The surface that the binder covers on the U5 small nuclear ribonucleoprotein 40 kDa protein is made largely of loops, where aromatic and aliphatic side chains lie among acidic and polar ones. It extends onto the target's N-terminal region. The binder is an 83-residue miniprotein that meets this surface with strands, loops and its first helix. All structures and binding outcomes described here are computed predictions, not measurements.

Target sequence: MLSRVREGGLGGLRGVGGAQGALWGRGGLHLLFLRAVPSGIADVPPQGPPRCSSLQAPIMLLSGHEGEVYCCKFHPGGNTLASAGFDRLILLWNVYGDCDNYATLKGHSGAVMELHYNTDGSMLFSASTDKTVAVWDSETGERVKRLKGHTSFVNSCYPARRGPQLVCTGSDDGTVKLWDIRKKAAVQTFQNTYQVLAVTFNDTSDQIISGGIDNDIKVWDLRQNKLTYTMRGHADSVTGLSLSSEGSYLLSNAMDNTVRIWDVRPFAPKERCVKIFQGNVHNFEKNLLRCSWSPDGSKIAGGSADRFVYVWDTTSRRILYKLPGHAGSVNELAFHPEEPISKSFPNQVTWGNSSRAG

Starting binder sequence: GMRKPTKREMRIMRELMKEIREQLREQGMEFVMQESSYAMQLESDDIRLSLYVSENGEYQLLARNLKTGELRLFTLEVDDDNN

Computed backbone of the complex, before any changes:
């Protein structure tokens, strides 16, 4: 029956015959699920005379996670960075000064797949493979709510930008859910059938936008409780979504090695994909590589599996920065909410993870 | 994209996943099999495998590492001219 296996159509693992056992066995599982493993990064070196114009800010290594980091976000006030990933912990870091880890949020029993602060920064939201989203008080660090109802991994969550305290979630159970954090259960559930890897709200929070393994970006109307439209164009799974700060454009990252900008304004033309960016890589590790806008929308960033962070000029589509310094996949870049007046951007943080030697 | 499998495609998917499960069982791994109208699934403590059909009629196996959350997608080639 089974004759051969190709990974993503790019020349995947072979050995379906006798080596099939190696592929699907415990030895074969390590080949199937290899992840980027950081080799350990030295402390920030003293400045040398060599300056690279491709670097716009010093790289600061934040060590403390045991395992891969999947996500990071700045608090809107710009003084705190939150990071999370495989080790089930959320670490809070001071952005200035010694950049120390000043708090650890414990409570998830699975990997943390995505983090978001709400608009005023009063709450932090975390999506986890424990099938829940946790809501944390940013000031006290206490968990104030746990959103239960998904039957599989929660890959993504997003708090509404305005209006009531609403949250949208996307899960491996093939659903997109809307939550009001004051209620026990999801307010609405949308059936996507296929695993949902990324969700966000539109700017006015009357629509949820989702992407996943069916390659489609779907827009759900919360008032009519139905699918409004679908944006097609990606040739592989959509792993990241980010709405521009003004709300007119959606950024997507997908396993087809493209980052795209979509016009999501009401009454937009039928062809909504307006720009395509290339250069970043999804490989056989195929983590949920995220994407983000700079605050002014002049730059976009995409995660990559090739140990670089890619930053593009939104208008020209040129790669502005290809930032090295990580031993494994870079899942997300966060832009600081306020850029400094100088041309130096010490507030841009890329995230690598510590690894164990194999 | 992906689509709903035909009845013939569901039979092929079921046989593929039985074959995969048996090979993994021979290596000491136990999986629970589940079927829906859109997919066949195998799940163990460490891995979830989900088999789908693409719009082009290709069989695509999605592997999720349940410890790390990593995703991998494979295209399976099937010799179904059996006869």
């Amino acid at each position: 029956m089974l004759s051969r296996v190709r990974e993503g159509g790019l020349g995947g693992l072979r050995g379906v015959g006798g080596a099939q056992g190696a592929l699907w066995g415990r030895g074969g599982l390590h080949l199937l699920f290899l992840r980027a493993v950081p080799s350990g990064i030295a402390d920030v070196p003293p400045q040398g005379p060599p300056r690279c114009s491709s670097l716009q800010a010093p790289i600061m290594l934040l060590s403390g996670h045991e395992g891969e980091v999947y996500c990071c976000k700045f608090h809107p006030g710009g003084n705190t960075l939150a990071s999370a990933g495989f080790d089930r912990l959320i670490l809070l870091w001071n952005v200035y000064g010694d950049c120390d880890n000043y708090a650890t949020l414990k409570g998830h029993s699975g990997a943390v797949m995505e983090l978001h602060y709400n608009t005023d920064g009063s709450m932090l939201f975390s999506a986890s493979t424990d099938k829940t989203v946790a809501v944390w008080d940013s000031e006290t660090g206490e968990r104030v709510k746990r959103l239960k109802g998904h039957t599989s991994f929660v890959n993504s969550c997003y708090p509404a930008r305005r209006g009531p305290q609403l949250v949208c979630t996307g899960s491996d159970d093939g659903t997109v859910k809307l939550w009001d954090i004051r209620k026990k259960a999801a307010v609405q559930t949308f059936q996507n059938t296929y695993q949902v890897l990324a969700v966000t709200f539109n700017d006015t929070s009357d629509q949820i936008i989702s992407g996943g393994i069916d390659n489609d970006i779907k827009v759900w109307d919360l008032r009519q409780n139905k699918l409004t439209y679908t944006m097609r164009g990606h040739a592989d799974s959509v792993t990241g979504l980010s709405l521009s700060s003004e709300g007119s454009y959606l950024l997507s990252n997908a396993m087809d090695n493209t980052v795209r900008i979509w016009d999501v304004r009401p009454f937009a033309p039928k062809e909504r994909c307006v720009k395509i960016f290339q250069g970043n890589v999804h490989n056989f590790e195929k983590n949920l590589l995220r994407c983000s806008w700079s605050p002014d929308g002049s730059k976009i960033a995409g995660g990559s599996a090739d140990r670089f962070v890619y930053v593009w000029d939104t208008t020209s589509r040129r790669i502005l920065y290809k930032l090295p310094g990580h031993a494994g996949s870079v899942n997300e870049l966060a832009f600081h909410p306020e850029e400094p007046i100088s041309k130096s951007f010490p507030n841009q943080v890329t995230w690598g993870n510590s690894s164990r030697a194999g | 994209g992906m689509r709903k499998p035909t009845k013939r495609e569901m039979r092929i998917m079921r046989e593929l996943m039985k074959e995969i499960r048996e090979q993994l069982r021979e290596q000491g791994m136990e999986f629970v099999m589940q079927e829906s109208s859109y997919a066949m699934q195998l799940e163990s403590d460490d891995i979830r495998l989900s088999l789908y059909v693409s719009e082009n009629g290709e069989y695509q196996l999605l592997a999720r590492n349940l410890k790390t959350g990593e995703l991998r997608l494979f295209t399976l080639e099937v010799d179904d001219d059996n006869n």

Each round alters the best design so far, called the baseline, and is compared with it. Residues belong to the binder unless marked as the target's.

## Round 1: Q60V

Q60, on strand 4, makes no steady contact with the target. The Q60V variant's predicted affinity increases, and it becomes the baseline. V60 rests against target L10, and M2 gains contact with target D214. Valine favors strands and offers a nonpolar surface, either of which may help.

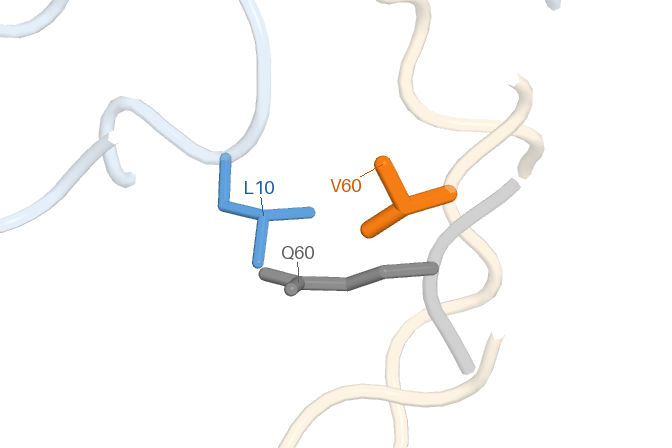
Q60V beside target L10, with the old side chain gray, the new one orange and target residues blue. Dashes in these pictures mark polar contacts in a single prediction; some don't hold up in repeat predictions, and the text doesn't count them.

## Round 2: S50N

The binder is altered by S50N on strand 3, where serine only grazes target Q195. Its modelled grip is greatly tightened, and the change is kept. N50 hydrogen-bonds to target Q195, while the binder shifts and gives up hydrogen bonds to the backbone of target G8 and G9. The amide's longer reach may contribute, as may the new pose.

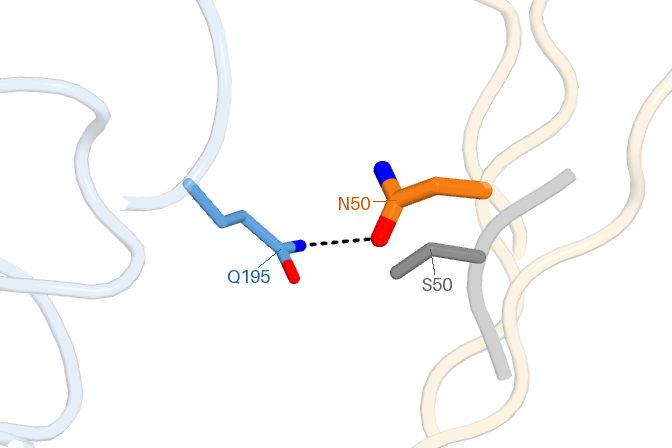
S50N beside target Q195.

## Round 3: E70M

E70, on strand 5, lightly brushes target N287. For this binder, E70M is predicted to be binding-neutral, so the baseline stands. M70 lies against target W24, but the pose moves and N50 loses its hydrogen bond to target Q195. Gains and losses may cancel.

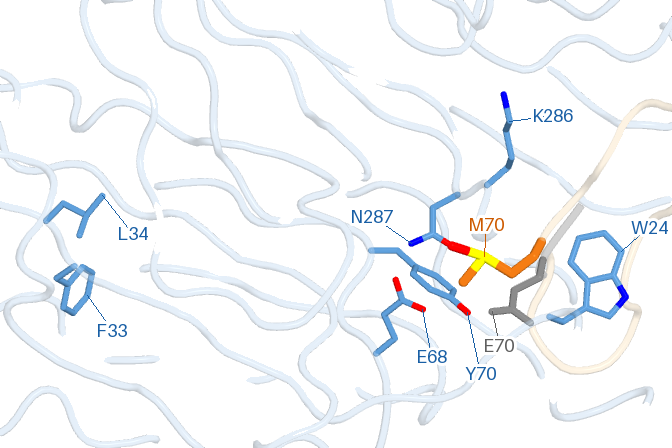
E70M with nearby target residues, including W24, E68 and N287.

## Round 4: R64M

R64, on strand 4, lies against target F153, hydrogen-bonds to target N155 and forms a salt bridge with target D172. The R64M variant is predicted to bind far worse and is discarded. It cannot be placed reliably on the target. Methionine retains a long nonpolar chain, so the loss of arginine's charged, hydrogen-bonding tip is the likely cause.

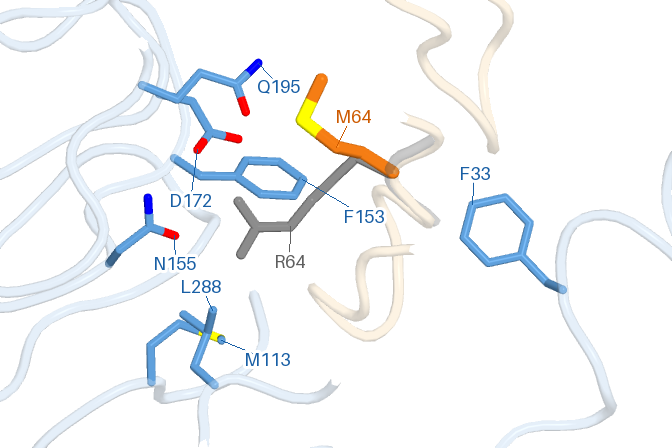
R64M laid onto the baseline pose, near target F153, N155 and D172.

## Round 5: Q27Y

Q27, in helix 1, has no lasting target contact in the baseline. Carrying Q27Y, the binder is essentially unchanged in predicted binding, and the change is not kept. Although the pose shifts, tyrosine finds no steady partner either, which probably explains the indifference.

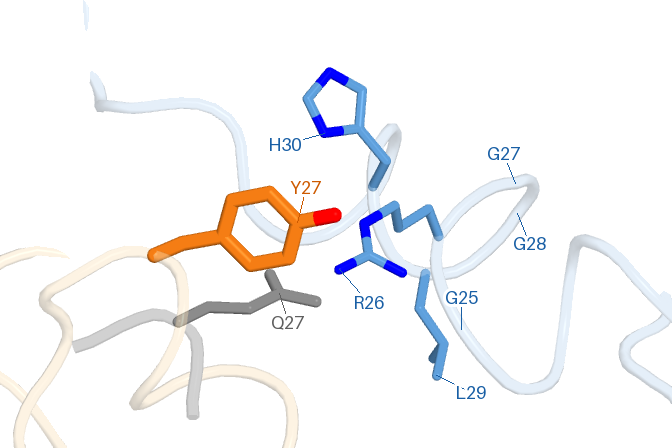
Q27Y beside the target segment from G25 to H30.

## Round 6: S54R

S54, on strand 3, does not steadily engage the target. The S54R variant's computed affinity increases, making it the new baseline. R54 forms a salt bridge with target D236, suggesting that a long cation reaches an acid that serine cannot. The binder shifts and N50 loses its hydrogen bond to target Q195, so that bond appears dispensable.

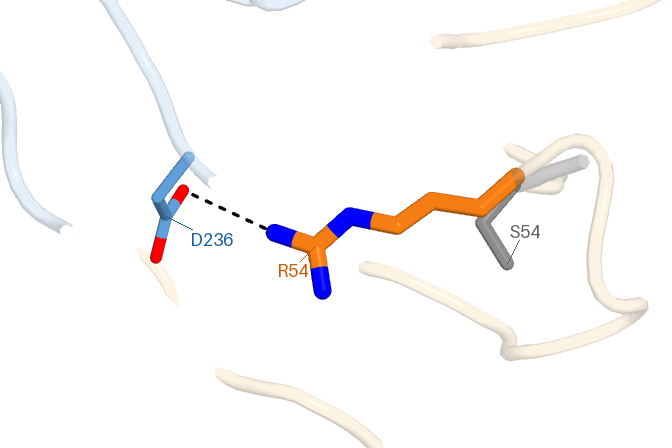
S54R beside target D236.

## Round 7: M2S

M2S alters the N-terminal loop, where methionine nestles against target Y194, I213 and D214. The predicted grip is greatly loosened, and M2 stays. S2 touches target D214 and pairs with its backbone, but no longer reaches the other two residues. Y52 also loses its hydrogen bond to target Q195 as the pose moves. A backbone bond apparently cannot replace methionine's nonpolar packing.

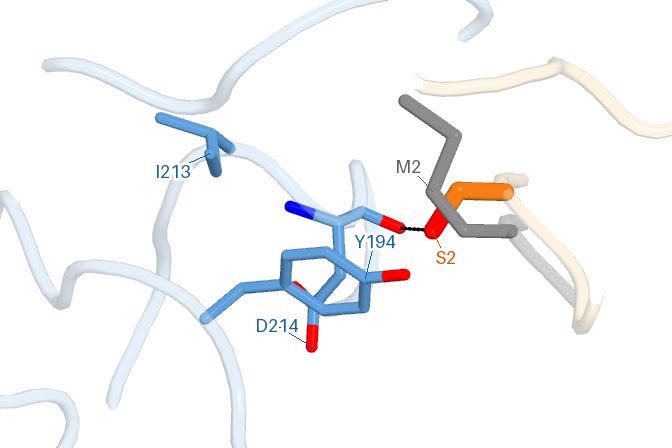
M2S with target Y194, I213 and D214.

## Round 8: L71M

L71, on strand 5, rests on target L197. L71M is computed to be binding-neutral and is not adopted. M71 keeps that contact, adds target N287 and L288, and hydrogen-bonds through its backbone to the asparagine. Elsewhere, contacts with target V16 and L23 disappear, perhaps offsetting the additions.

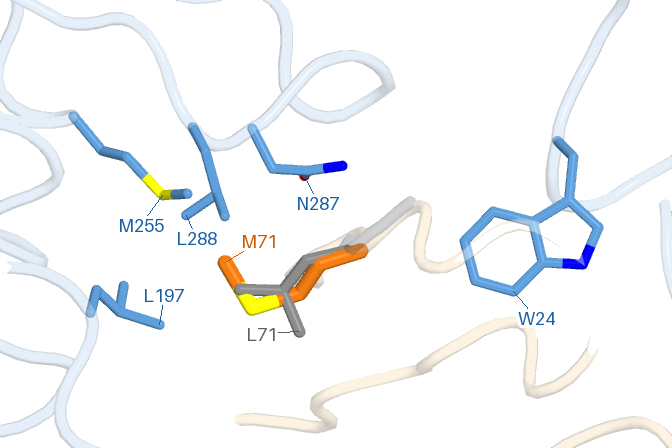
L71M among target residues including L197, N287 and L288.

## Round 9: L73I

L73, also on strand 5, only skims target D236, S237 and M255. The L73I variant is expected to bind about as well as the baseline, which remains in place. In a shifted pose, I73 settles against target I213 and M255. The two similarly hydrophobic isomers seem interchangeable here.

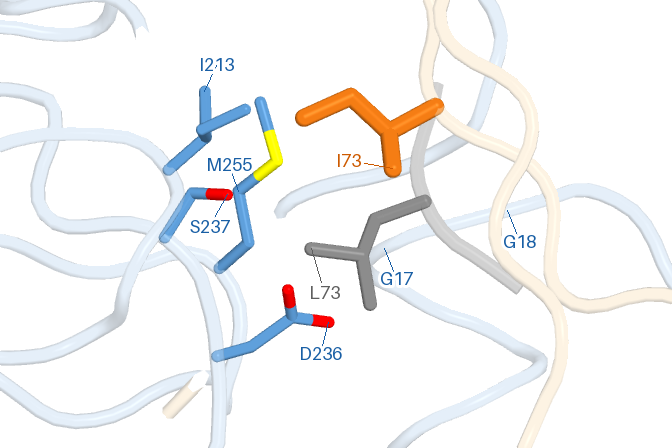
L73I near target I213, D236, S237 and M255.

## Round 10: M10K and L62F

M10, in helix 1, has no steady target partner, while L62, on strand 4, contacts target Q195 and I213. Carrying M10K and L62F, the binder is improved in predicted binding, and both changes enter the baseline. K10 likewise has no partner, F62 keeps those of leucine, and the pose shifts, with R72 meeting target L32. The ring may cover its patch more fully, or lysine may suit the helix, but neither change is tested alone.

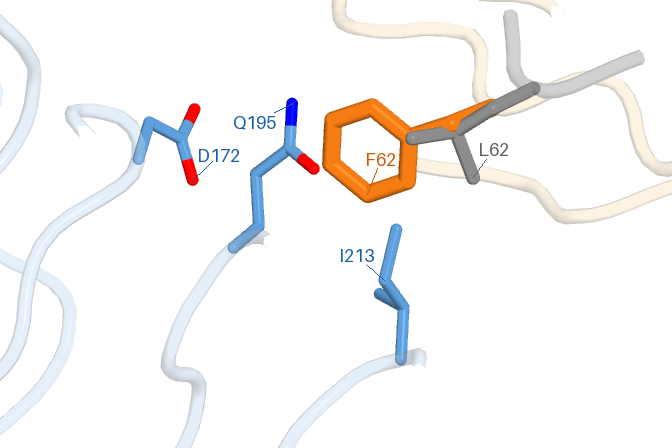
L62F with target D172, Q195 and I213.

## Round 11: R54Y

R54, on strand 3, holds the salt bridge to target D236. The R54Y variant's predicted affinity decreases sharply, so arginine is retained. Y54 makes only glancing contact with target N215 and D236, and R72 leaves target F284 as the binder moves. Arginine now outperforms both a small and a large neutral residue, which points to charge as the useful property.

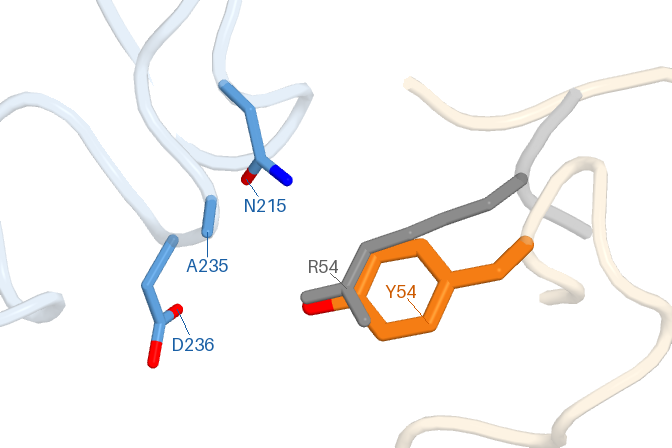
R54Y with target N215, A235 and D236.

## Round 12: L16I

The binder is altered by L16I in helix 1, where the baseline's leucine has no consistent target contact. Its modelled grip stays much as it was, and leucine remains. I16 meets target L2 in a shifted pose, but a contact so near a possibly mobile chain end may be worth little.

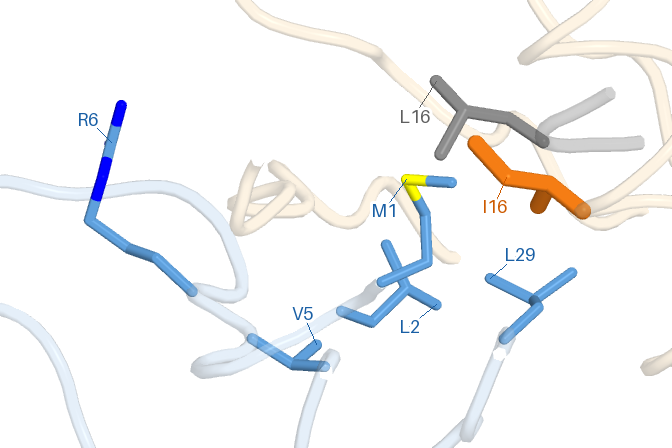
L16I near target M1, L2 and V5.

## Round 13: R64L and F74V

R64, on strand 4, engages target F153, N155 and D172, and F74, on strand 5, leans on target L32. Together, R64L and F74V are predicted to hinder binding severely, and both are dropped. No dependable bound arrangement emerges. Losing arginine's polar interactions is a likely cause, given round 4, although the effect of F74V cannot be separated.

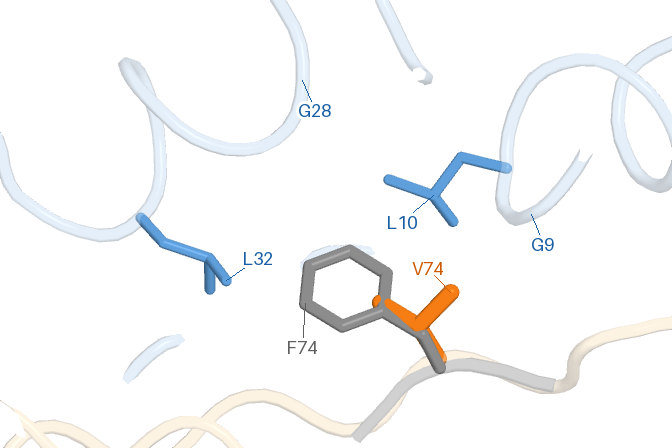
F74V laid onto the baseline pose, near target G9, L10, G28 and L32.

## Round 14: G1F

G1, at the start of the N-terminal loop, shares a backbone hydrogen bond with target D214. The G1F variant is predicted to bind worse and is set aside. F1 lies against target D216 and R232, and the backbone bond is gone. A bulky ring among charged residues seems a poor exchange for it.

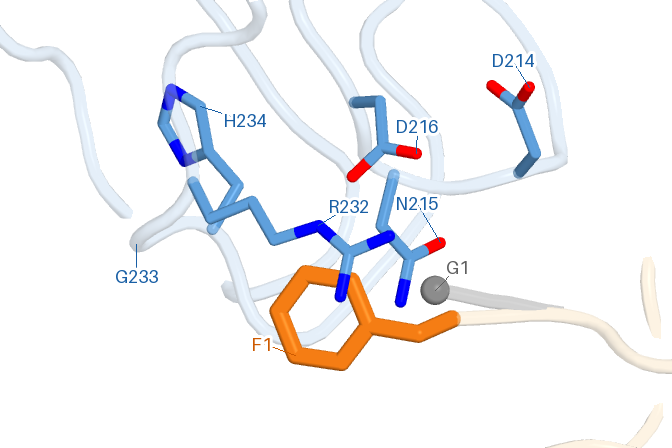
G1F near target D214, D216 and R232.

## Round 15: E19M

E19, in helix 1, lacks a steady target partner in the baseline. Carrying E19M, the binder is about unchanged in computed binding, and the baseline holds. M19 touches target M1 and N50 regains its bond to target Q195, while R72 loses target L32. Packing at the target's N-terminus again appears to add little.

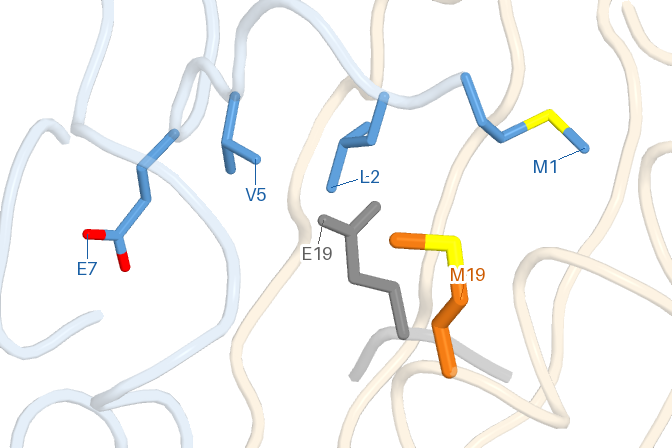
E19M with target M1, L2, V5 and E7.

## Round 16: M2Y and Q27N

M2, in the N-terminal loop, contacts target Y194, I213 and D214, while Q27, in helix 1, scarcely reaches target R26. With M2Y and Q27N, predicted affinity decreases steeply, and neither is kept. Y2 retains methionine's partners, N27 hydrogen-bonds to target Q20, and R72 leaves target L32 as the pose shifts. These contacts do not explain so large a loss. Rounds 5 and 7 make position 2 the likelier source, but neither change is isolated.

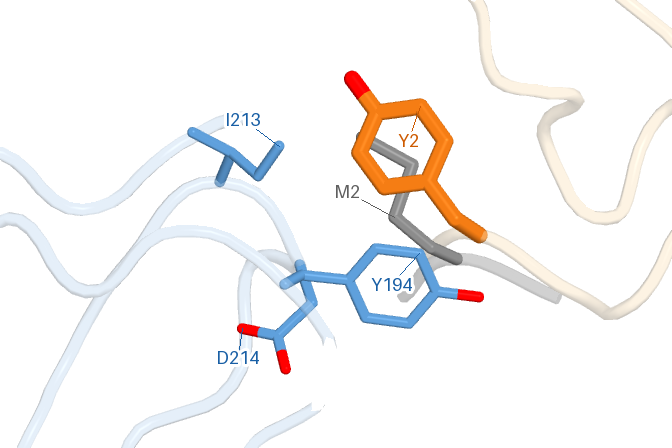
M2Y with target Y194, I213 and D214.

## The resulting design and the target's preferences

The best design is that of round 10, which carries M10K, S50N, S54R, Q60V and L62F. It is predicted to bind far better than the starting design, and its interface is modelled with confidence.

Final binder sequence: GMRKPTKREKRIMRELMKEIREQLREQGMEFVMQESSYAMQLESDDIRLNLYVRENGEYVLFARNLKTGELRLFTLEVDDDNN

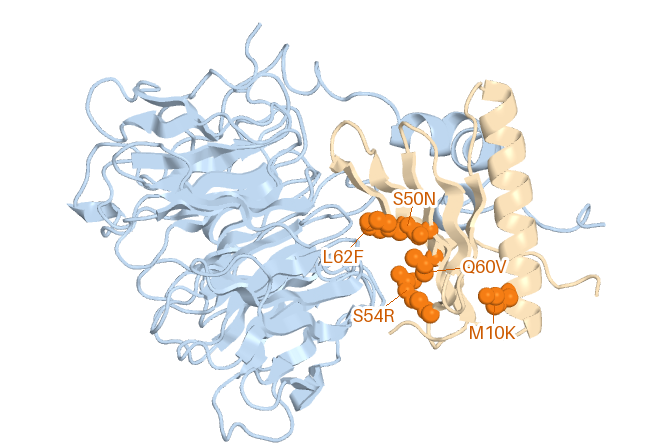
The whole final complex, with the target pale blue, the binder pale orange and side chains that differ from the start as orange spheres.

The predictions favor arginine opposite the target's loop aspartates: R64 at target D172, where R48 also forms a salt bridge, and R54 at target D236. They also favor nonpolar cover over the patch around target Y194, Q195 and I213, supplied by flexible M2 and aromatic Y52 and F62. Of these residues, R48 and Y52 are never varied, and F62 is favored only in combination with K10. Asparagine at position 50 and valine at position 60 each improve predicted binding when introduced, yet neither holds a steady contact in the final complex, so they may act through the binder's shape or pose.

The predictions argue against neutral replacements for R54 or R64, a small polar residue or possibly a rigid ring at position 2, and a bulky ring in place of G1. Extra nonpolar contacts from positions 16, 19, 70, 71 and 73 bring no clear computed gain, so the favored design preserves the salt bridges and the packing around target I213 first.